# Side-chain replacements in a minibinder against the Vibrionaceae Major exported protein

An exposed methionine, flanked by a tyrosine and a patch of acidic side chains, marks this site on the strands of the Major exported protein from Vibrionaceae. A 65-residue minibinder meets it with two helices and their connecting loop.

Target sequence: MAHVAYMTISGEKQGLISSGCNTKDSMGNKYQESHTDEITILSCDHHMAKAPHQHGKSHAPIRIIKNIDKSSPLLSTAFARQEHLDCVIHFYRTNEQGYNEKFYSIELTKAIISGMSFALPHTVHAHQEEMHEVIELSYQEIAWQHSISGTMGYDNWDQGGWGE

Starting binder: STPNERAIRHDRGFIGWYIRTIARRRRDLRERGTLSEEARREIREDIVMLQRNLVEVIAQLRRRQ

Predicted complex (target, then binder):
């Protein structure tokens, strides 16, 4: 069974941006009723690095690929206005009994959308690829949680350093 | 700054994050009427775990000082 992930996003101005994103009107036949107020995530990538001789570390934005859904115009507005966002990404795996269980999460605080792109792949030559958008989230605070074991990690940037 | 000073600042930030995050989870329970009962239970369990971990980070900070 493949891993699956969902995300909630709240904006400082717009409120719960992910509200209703997993409904039929929002996603057509791809919706997941048990995740009504969450965004389905197709891909999530994150990179952090520290050079051996530097004091600072770099935090790249978290890169999310998602379907076009009800959140898409609201996220575009959040990008245009550089709205501060709080985001939680939940990751699921299949347990021994065949049920999906949440086991890992990444939480971003005072995030902004630092990049967006939209793609409709060539409908003839790339017809197997679907319409999607990419969201890059830069953040002031990040926390990691392995919810089964209870282990937690945390990091921040006081002034949006560098990772600012 | 020294390694110990950086560790102290990190722990203080983490404590603040725990406090704010517990508050956010409690707000979700109060305000999100669309949450299923299973989702509510998971949030309550998350709060308990956050509270336990907060106590541990506070203890760690005190040992550094």
């Amino acid at each position: 069974m493949a891993h699956v992930a969902y995300m909630t996003i709240s904006g400082e101005k717009q409120g719960l941006i992910s509200s209703g994103c997993n409904t039929k009107d929002s996603m057509g036949n791809k919706y997941q009723e048990s995740h009504t107020d969450e965004i389905t995530i197709l891909s999530c990538d994150h990179h952090m690095a520290k050079a051996p001789h530097q004091h600072g570390k770099s935090h790249a934005p978290i890169r999310i690929i998602k379907n076009i859904d009800k959140s898409s115009p609201l996220l575009s507005t959040a990008f245009a206005r550089q709205e501060h966002l709080d985001c939680v990404i939940h990751f699921y795996r299949t347990n021994e009994q065949g049920y999906n269980e949440k086991f890992y999460s990444i939480e971003l605080t005072k995030a902004i959308i630092s990049g967006m792109s939209f793609a409709l792949p060539h409908t003839v030559h790339a017809h197997q690829e679907e319409m999607h958008e990419v969201i890059e989230l830069s953040y002031q605070e990040i926390a990691w949680q392995h919810s089964i074991s209870g282990t937690m990690g945390y990091d921040n940037w006081d002034q949006g350093g560098w990772g600012e | 700054s020294t390694p110990n000073e950086r560790a102290i600042r990190h722990d203080r930030g983490f404590i603040g994050w725990y406090i704010r995050t517990i508050a956010r989870r409690r707000r979700d329970l109060r305000e999100r009427g669309t949450l299923s009962e299973e989702a509510r239970r998971e949030i309550r369990e998350d709060i308990v775990m956050l509270q336990r971990n907060l106590v541990e980070v506070i203890a760690q900070l005190r040992r550094r000082q």

Every structure and outcome here comes from computation, and none from experiment. Replacements are always in the binder, and each variant is built from and compared with the running best, initially the starting binder.

1. F14Y with E42Y is predicted to weaken binding. On helix 1, Tyr14 keeps target Tyr154 but loses Met152 and Gly153. On helix 2, Tyr42 trades a salt bridge with target Lys102 for a hydrogen bond to its backbone. Either change could be responsible.

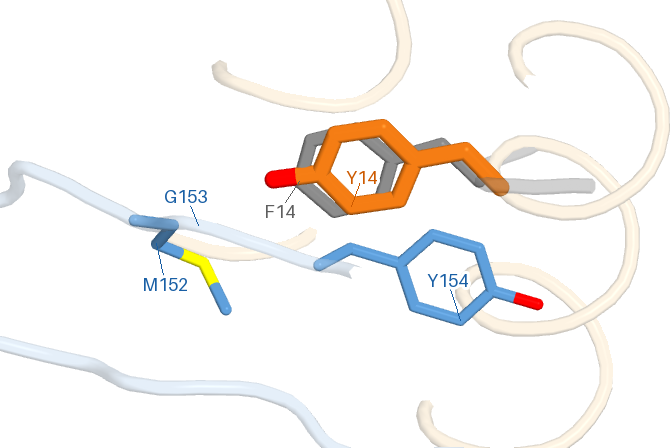
F14Y beside target Met152, Gly153 and Tyr154, with the old side chain gray, the new one orange and target residues blue. Dashes in these pictures mark polar contacts in a single prediction; the text follows the consensus of the predictions, so the two can differ.

2. Y18W with D46T is predicted to impair binding severely. Binder Tyr18 lies against target Met152 and binder Asp46 hydrogen-bonds to target Gln145, but the variant cannot be placed reliably, leaving the cause unresolved.

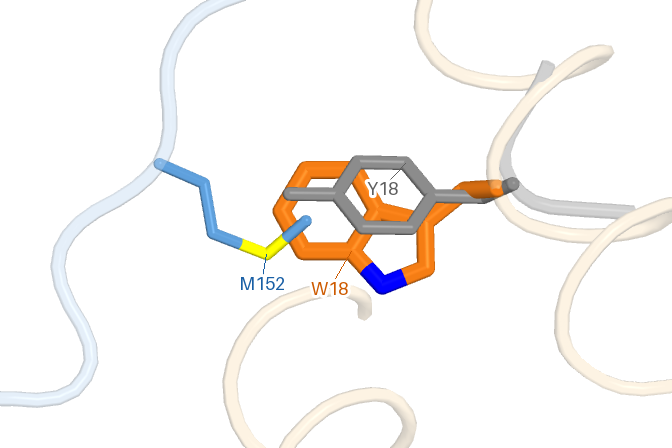
Y18W beside target Met152.

3. The variant carrying F14W and R32Y is predicted to bind worse. Trp14 retains the phenylalanine's partners, whereas Tyr32, in the loop, loses the salt bridge to target Asp37. Hydrogen bonds from binder Thr34 and Asp46 also disappear, suggesting that the cost lies in polar contacts.

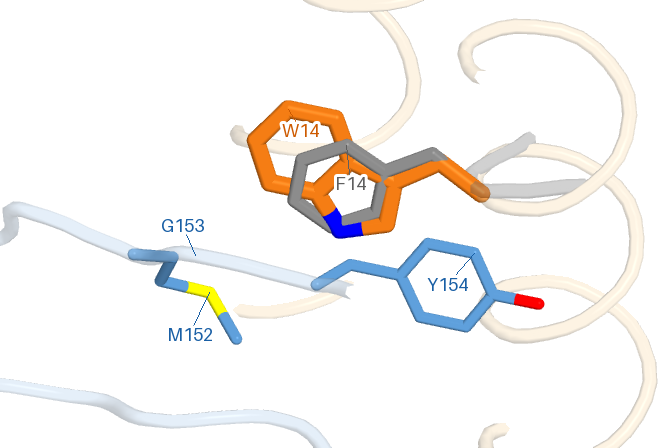
F14W with target Met152, Gly153 and Tyr154.

4. Together, T21Y and N53L are predicted to weaken binding greatly. Binder Thr21 only grazes target Glu107, while binder Asn53 hydrogen-bonds to the backbone of target Gly150. A leucine side chain cannot make that bond, though without a dependable model of the complex this explanation is tentative.

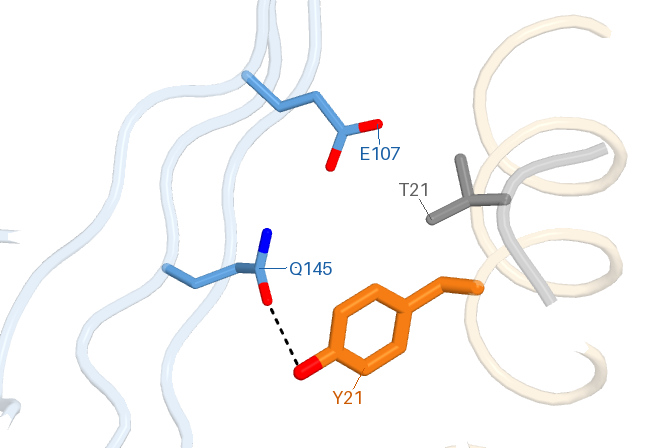
T21Y near target Glu107 and Gln145.

5. With F14L and W17R, the design is predicted to bind far worse. Both original rings cover target Met152 and Tyr154, and binder Trp17 also reaches target Glu107 and Ala143. No reliable arrangement emerges, plausibly because so much aromatic surface is removed.

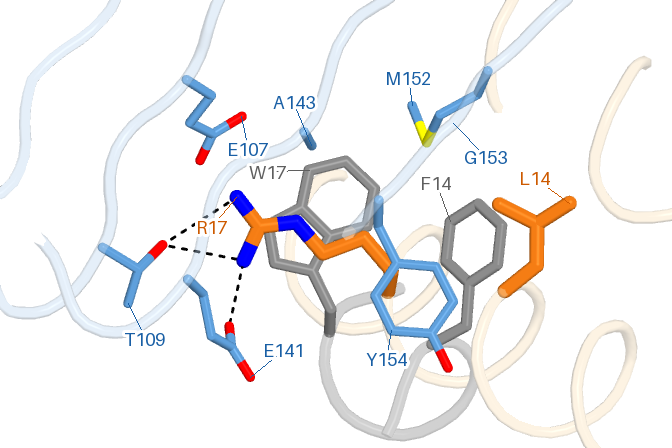
W17R and F14L with target Glu107, Ala143, Met152 and Tyr154.

6. R20A and R24A are predicted to impair binding sharply. These helix 1 arginines pair with target Glu141 and Glu107, respectively. The variant's placement is uncertain, consistent with a need for positive charge opposite this acidic patch.

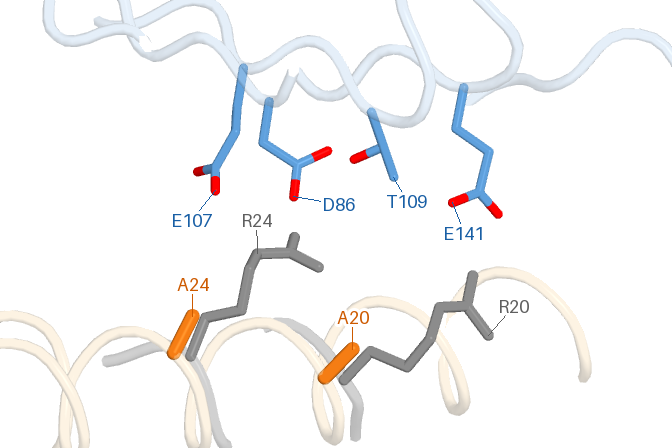
R24A and R20A opposite target Asp86, Glu107 and Glu141.

7. W17F with Y18L is predicted to improve binding, and both are carried forward. Phe17 gives up target Met152 but adds Thr109 and Glu141, keeping Glu107, Ala143 and Tyr154. Leu18 maintains contact with Met152, now joined by binder Leu50. The smaller hydrophobic pair may let both helices settle around the methionine.

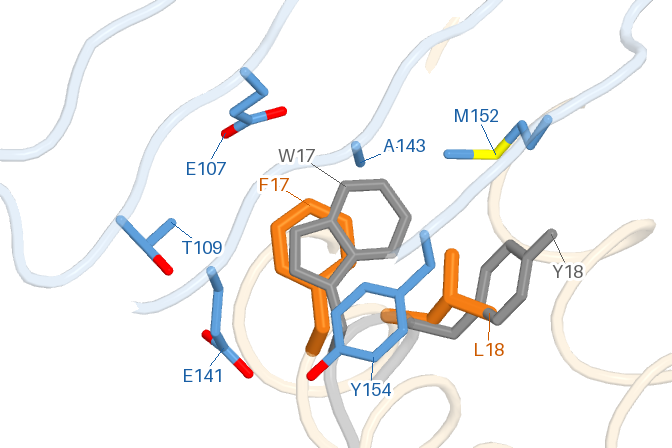
W17F and Y18L with target Glu107, Thr109, Glu141, Met152 and Tyr154.

8. R6F plus R25L is predicted to weaken binding substantially. Binder Arg6 touches target Glu164, and binder Arg25 forms a salt bridge with target Glu107. Neither replacement holds a lasting contact, probably because nonpolar side chains offer these carboxylates little.

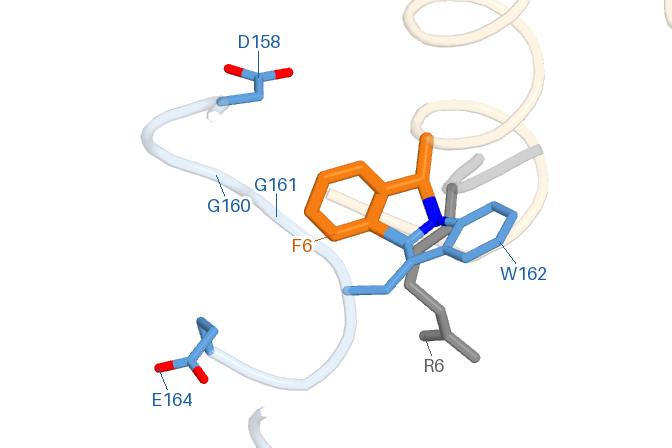
R6F near target Asp158, Trp162 and Glu164.

9. A variant combining F14Y, R20N and R32L is predicted to bind worse. Tyr14 again loses target Met152, while Asn20 and Leu32 disengage, removing salt bridges to target Glu141 and Asp37. The hydrophobic and electrostatic losses cannot be separated.

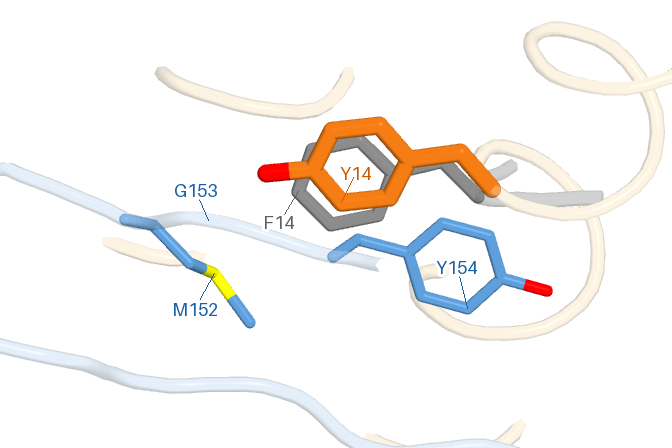
F14Y against target Met152, Gly153 and Tyr154.

10. R32M and L50F are predicted to strengthen binding, and both enter the running best. On helix 2, Phe50 keeps target Met152 and extends to Gln145. Met32 touches target Asp37 but forfeits the salt bridge and the contact with target Leu16. Binder Thr21 and Glu42 gain hydrogen bonds to target Glu107 and Tyr92, although Glu42 loses its salt bridge to target Lys102. The larger ring and new bonds may outweigh the losses.

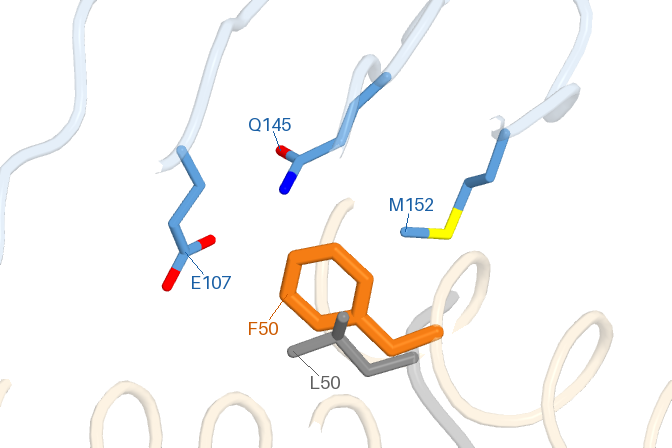
L50F with target Glu107, Gln145 and Met152.

11. E42H with M49R is predicted to impair binding greatly. His42 loses the hydrogen bond to target Tyr92. Arg49 bonds to target Gln145 but leaves Gly150 and Met152, and its charge lies near target Lys102, which likely repels it. Binder Asn53 also loses its bond to the target backbone.

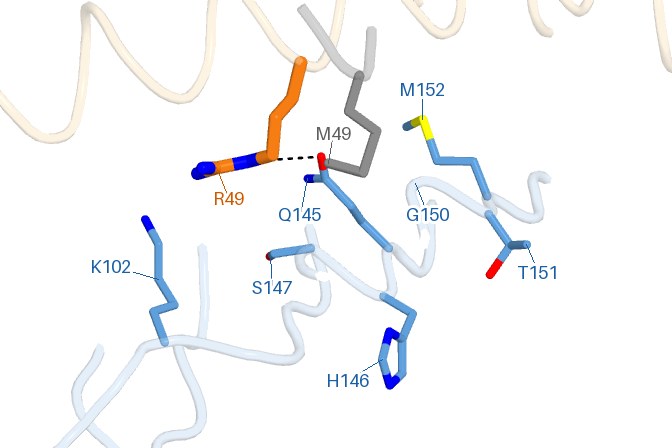
M49R among target Lys102, Gln145, Gly150 and Met152.

12. Given F14D and M32I, the design is predicted to bind much worse. Binder Phe14 rests on target Met152 and Tyr154, and binder Met32 on target Asp37. The variant yields no trustworthy complex; a carboxylate facing the nonpolar patch is a plausible cause.

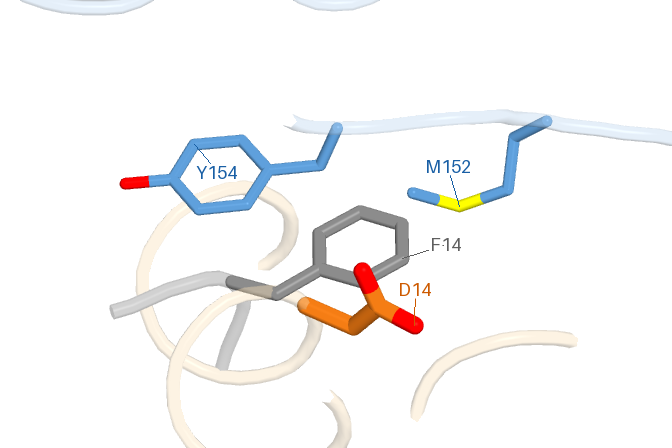
F14D beside target Met152 and Tyr154.

13. R6D, H10E and R20K are predicted to weaken binding severely. Lys20 preserves the salt bridge to target Glu141, but Asp6 leaves target Glu164, and Glu10 loses the histidine's hydrogen bond to the backbone of target Tyr154. Added negative charge probably suits this acidic region poorly.

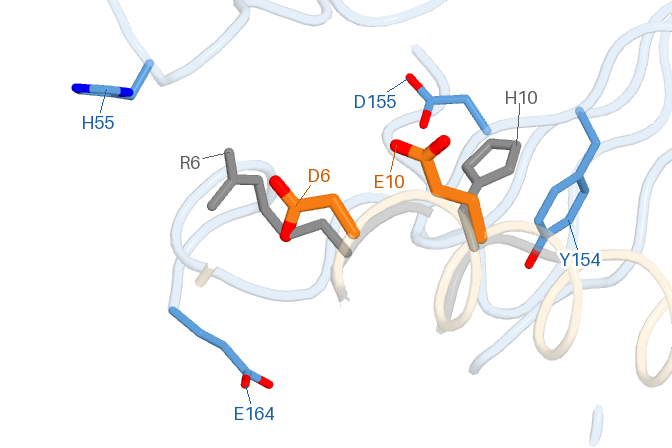
H10E and R6D near target Tyr154, Asp155 and Glu164.

14. H10N, M32R and M49I are predicted to improve binding, and all three are kept. Asn10 still touches target Tyr154 but hydrogen-bonds to Asp155 instead. The restored Arg32 recovers target Leu16 and the salt bridge with target Asp37. Ile49 adds target Ser147 to Gln145, Gly150 and Met152, and binder Asp46 gains a hydrogen bond to Gln145. Any of the replacements may contribute.

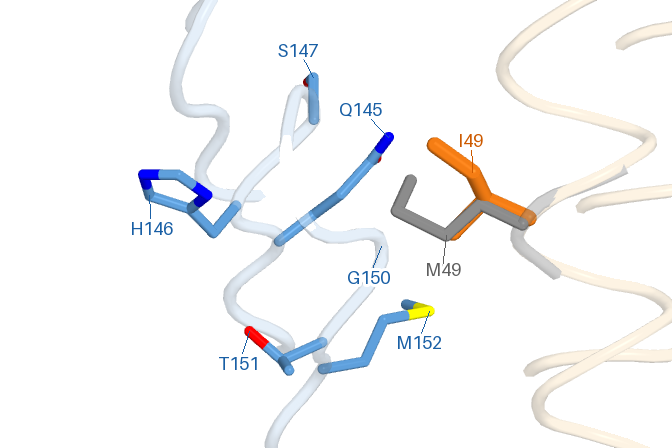
M49I among target Gln145, Ser147, Gly150 and Met152.

15. The F17V and I49Y variant is predicted to bind far worse. Binder Phe17 spans target Glu107, Thr109, Ala143 and Tyr154, while binder Ile49 sits by target Gly150. Valine may be too small and tyrosine too bulky, but the modelled complex is too uncertain to tell.

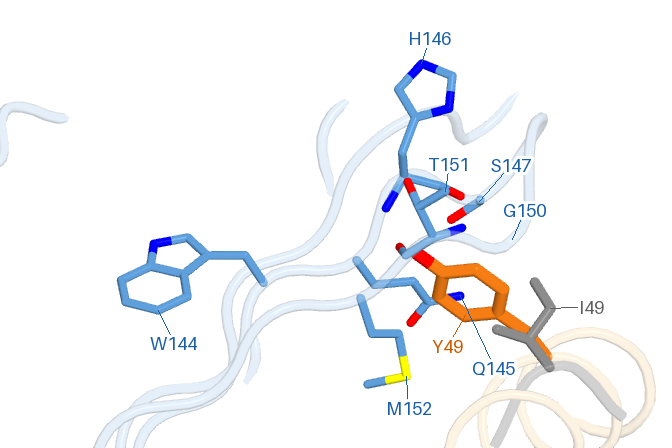
I49Y, with the variant overlaid on the earlier design's pose, near target Gln145, Ser147, Gly150 and Met152.

16. Combined, F17Y, R32W and I49Q are predicted to impair binding substantially. Tyr17 gains a hydrogen bond to target Glu107 but leaves Thr109, and Gln49 bonds to target Gln145 and the Ser147 backbone but leaves Met152. Trp32 loses the salt bridge to target Asp37. The new bonds apparently do not compensate, and others vanish at binder Asn10, Thr34 and Glu42.

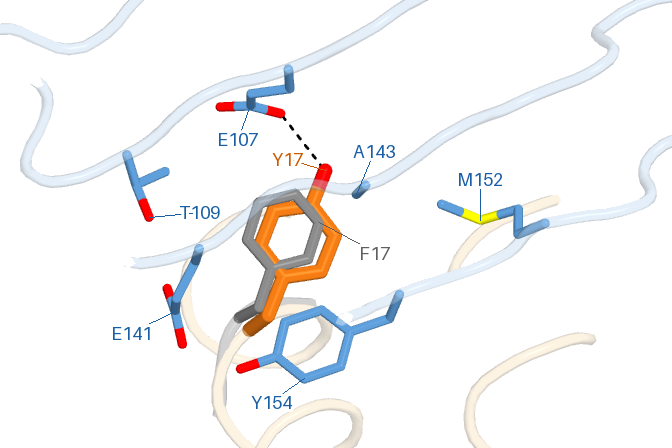
F17Y with target Glu107, Thr109, Ala143 and Tyr154.

17. N10H, F14Q and F17W are predicted to weaken binding greatly. His10 and Trp17, both starting residues, are well engaged, but Gln14 loses target Met152, as does binder Ile49. Poorer cover of the methionine may matter, although Trp17 reaches it, and the reversions may also undo earlier gains.

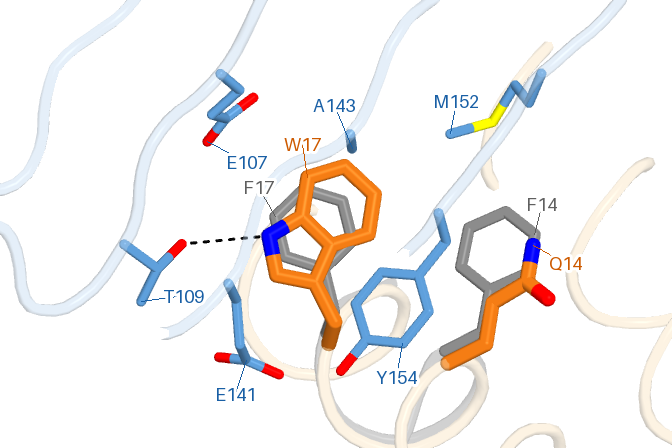
F17W and F14Q with target Glu107, Thr109, Met152 and Tyr154.

18. With R24H, R32H and E42L, the design is predicted to bind much worse. The histidines, shorter and mostly neutral, lose the arginines' salt bridges to target Asp86, Glu107 and Asp37. Leu42 cannot hydrogen-bond to target Tyr92, so each replacement removes a polar link.

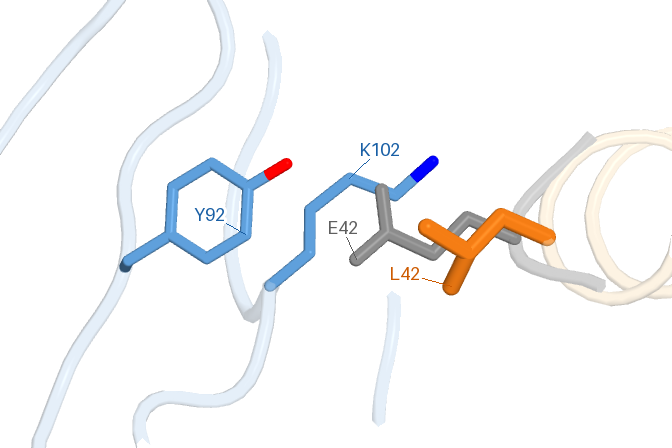
E42L near target Tyr92 and Lys102.

19. L18T plus E42D is predicted to impair binding sharply. Thr18 no longer holds target Met152, and Asp42 loses target Tyr92 and only brushes Lys102. Because aspartate keeps the charge, its lost bond suggests insufficient reach.

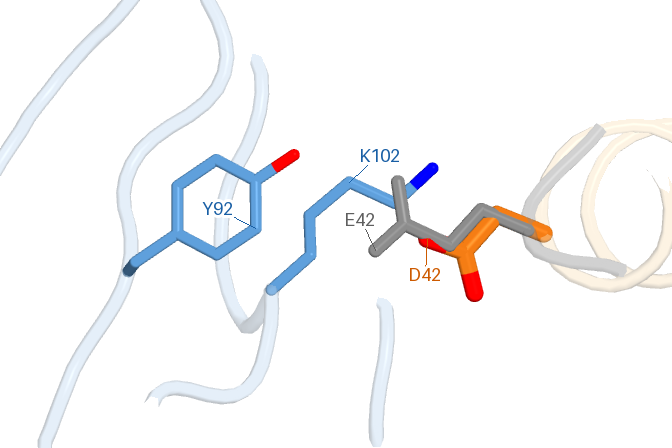
E42D near target Tyr92 and Lys102.

The best design overall is variant 14, which differs from the start by H10N, W17F, Y18L, M49I and L50F. It is predicted to bind far better than the starting binder, and its interface is modelled with confidence.

Final binder: STPNERAIRNDRGFIGFLIRTIARRRRDLRERGTLSEEARREIREDIVIFQRNLVEVIAQLRRRQ

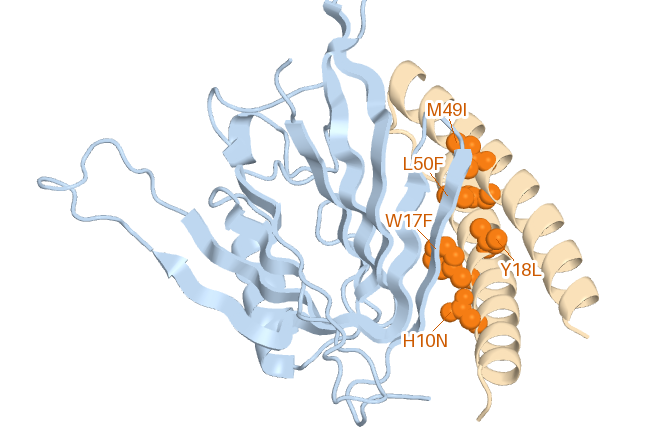
The final complex, with the target pale blue, the binder pale orange and side chains that differ from the start as orange spheres.

The predictions favor a hydrophobic core over target Met152 and Tyr154: binder Phe14, Phe17 and Leu18 on helix 1, with Ile49 and Phe50 on helix 2. Around it they favor long, positive side chains, with binder Arg20, Arg24 and Arg25 facing the patch of target Glu141, Asp86 and Glu107, binder Arg6 near target Glu164, and binder Arg32 at target Asp37, although methionine is tolerated at position 32 alongside L50F. Hydrogen bonds complete the rim, from binder Asn10, Glu42, Asp46 and Asn53 to target Asp155, Tyr92, Gln145 and the Gly150 backbone, respectively.

Since replacements always come in groups, preferences at single positions remain inferences. The predictions disfavor polar or charged side chains in the core, including tyrosine in place of Phe14 or Phe17, as well as acids at positions 6 and 10, positive charge at 49, loss of the helix 1 salt bridges, and side chains at 42 that fail to bond with target Tyr92.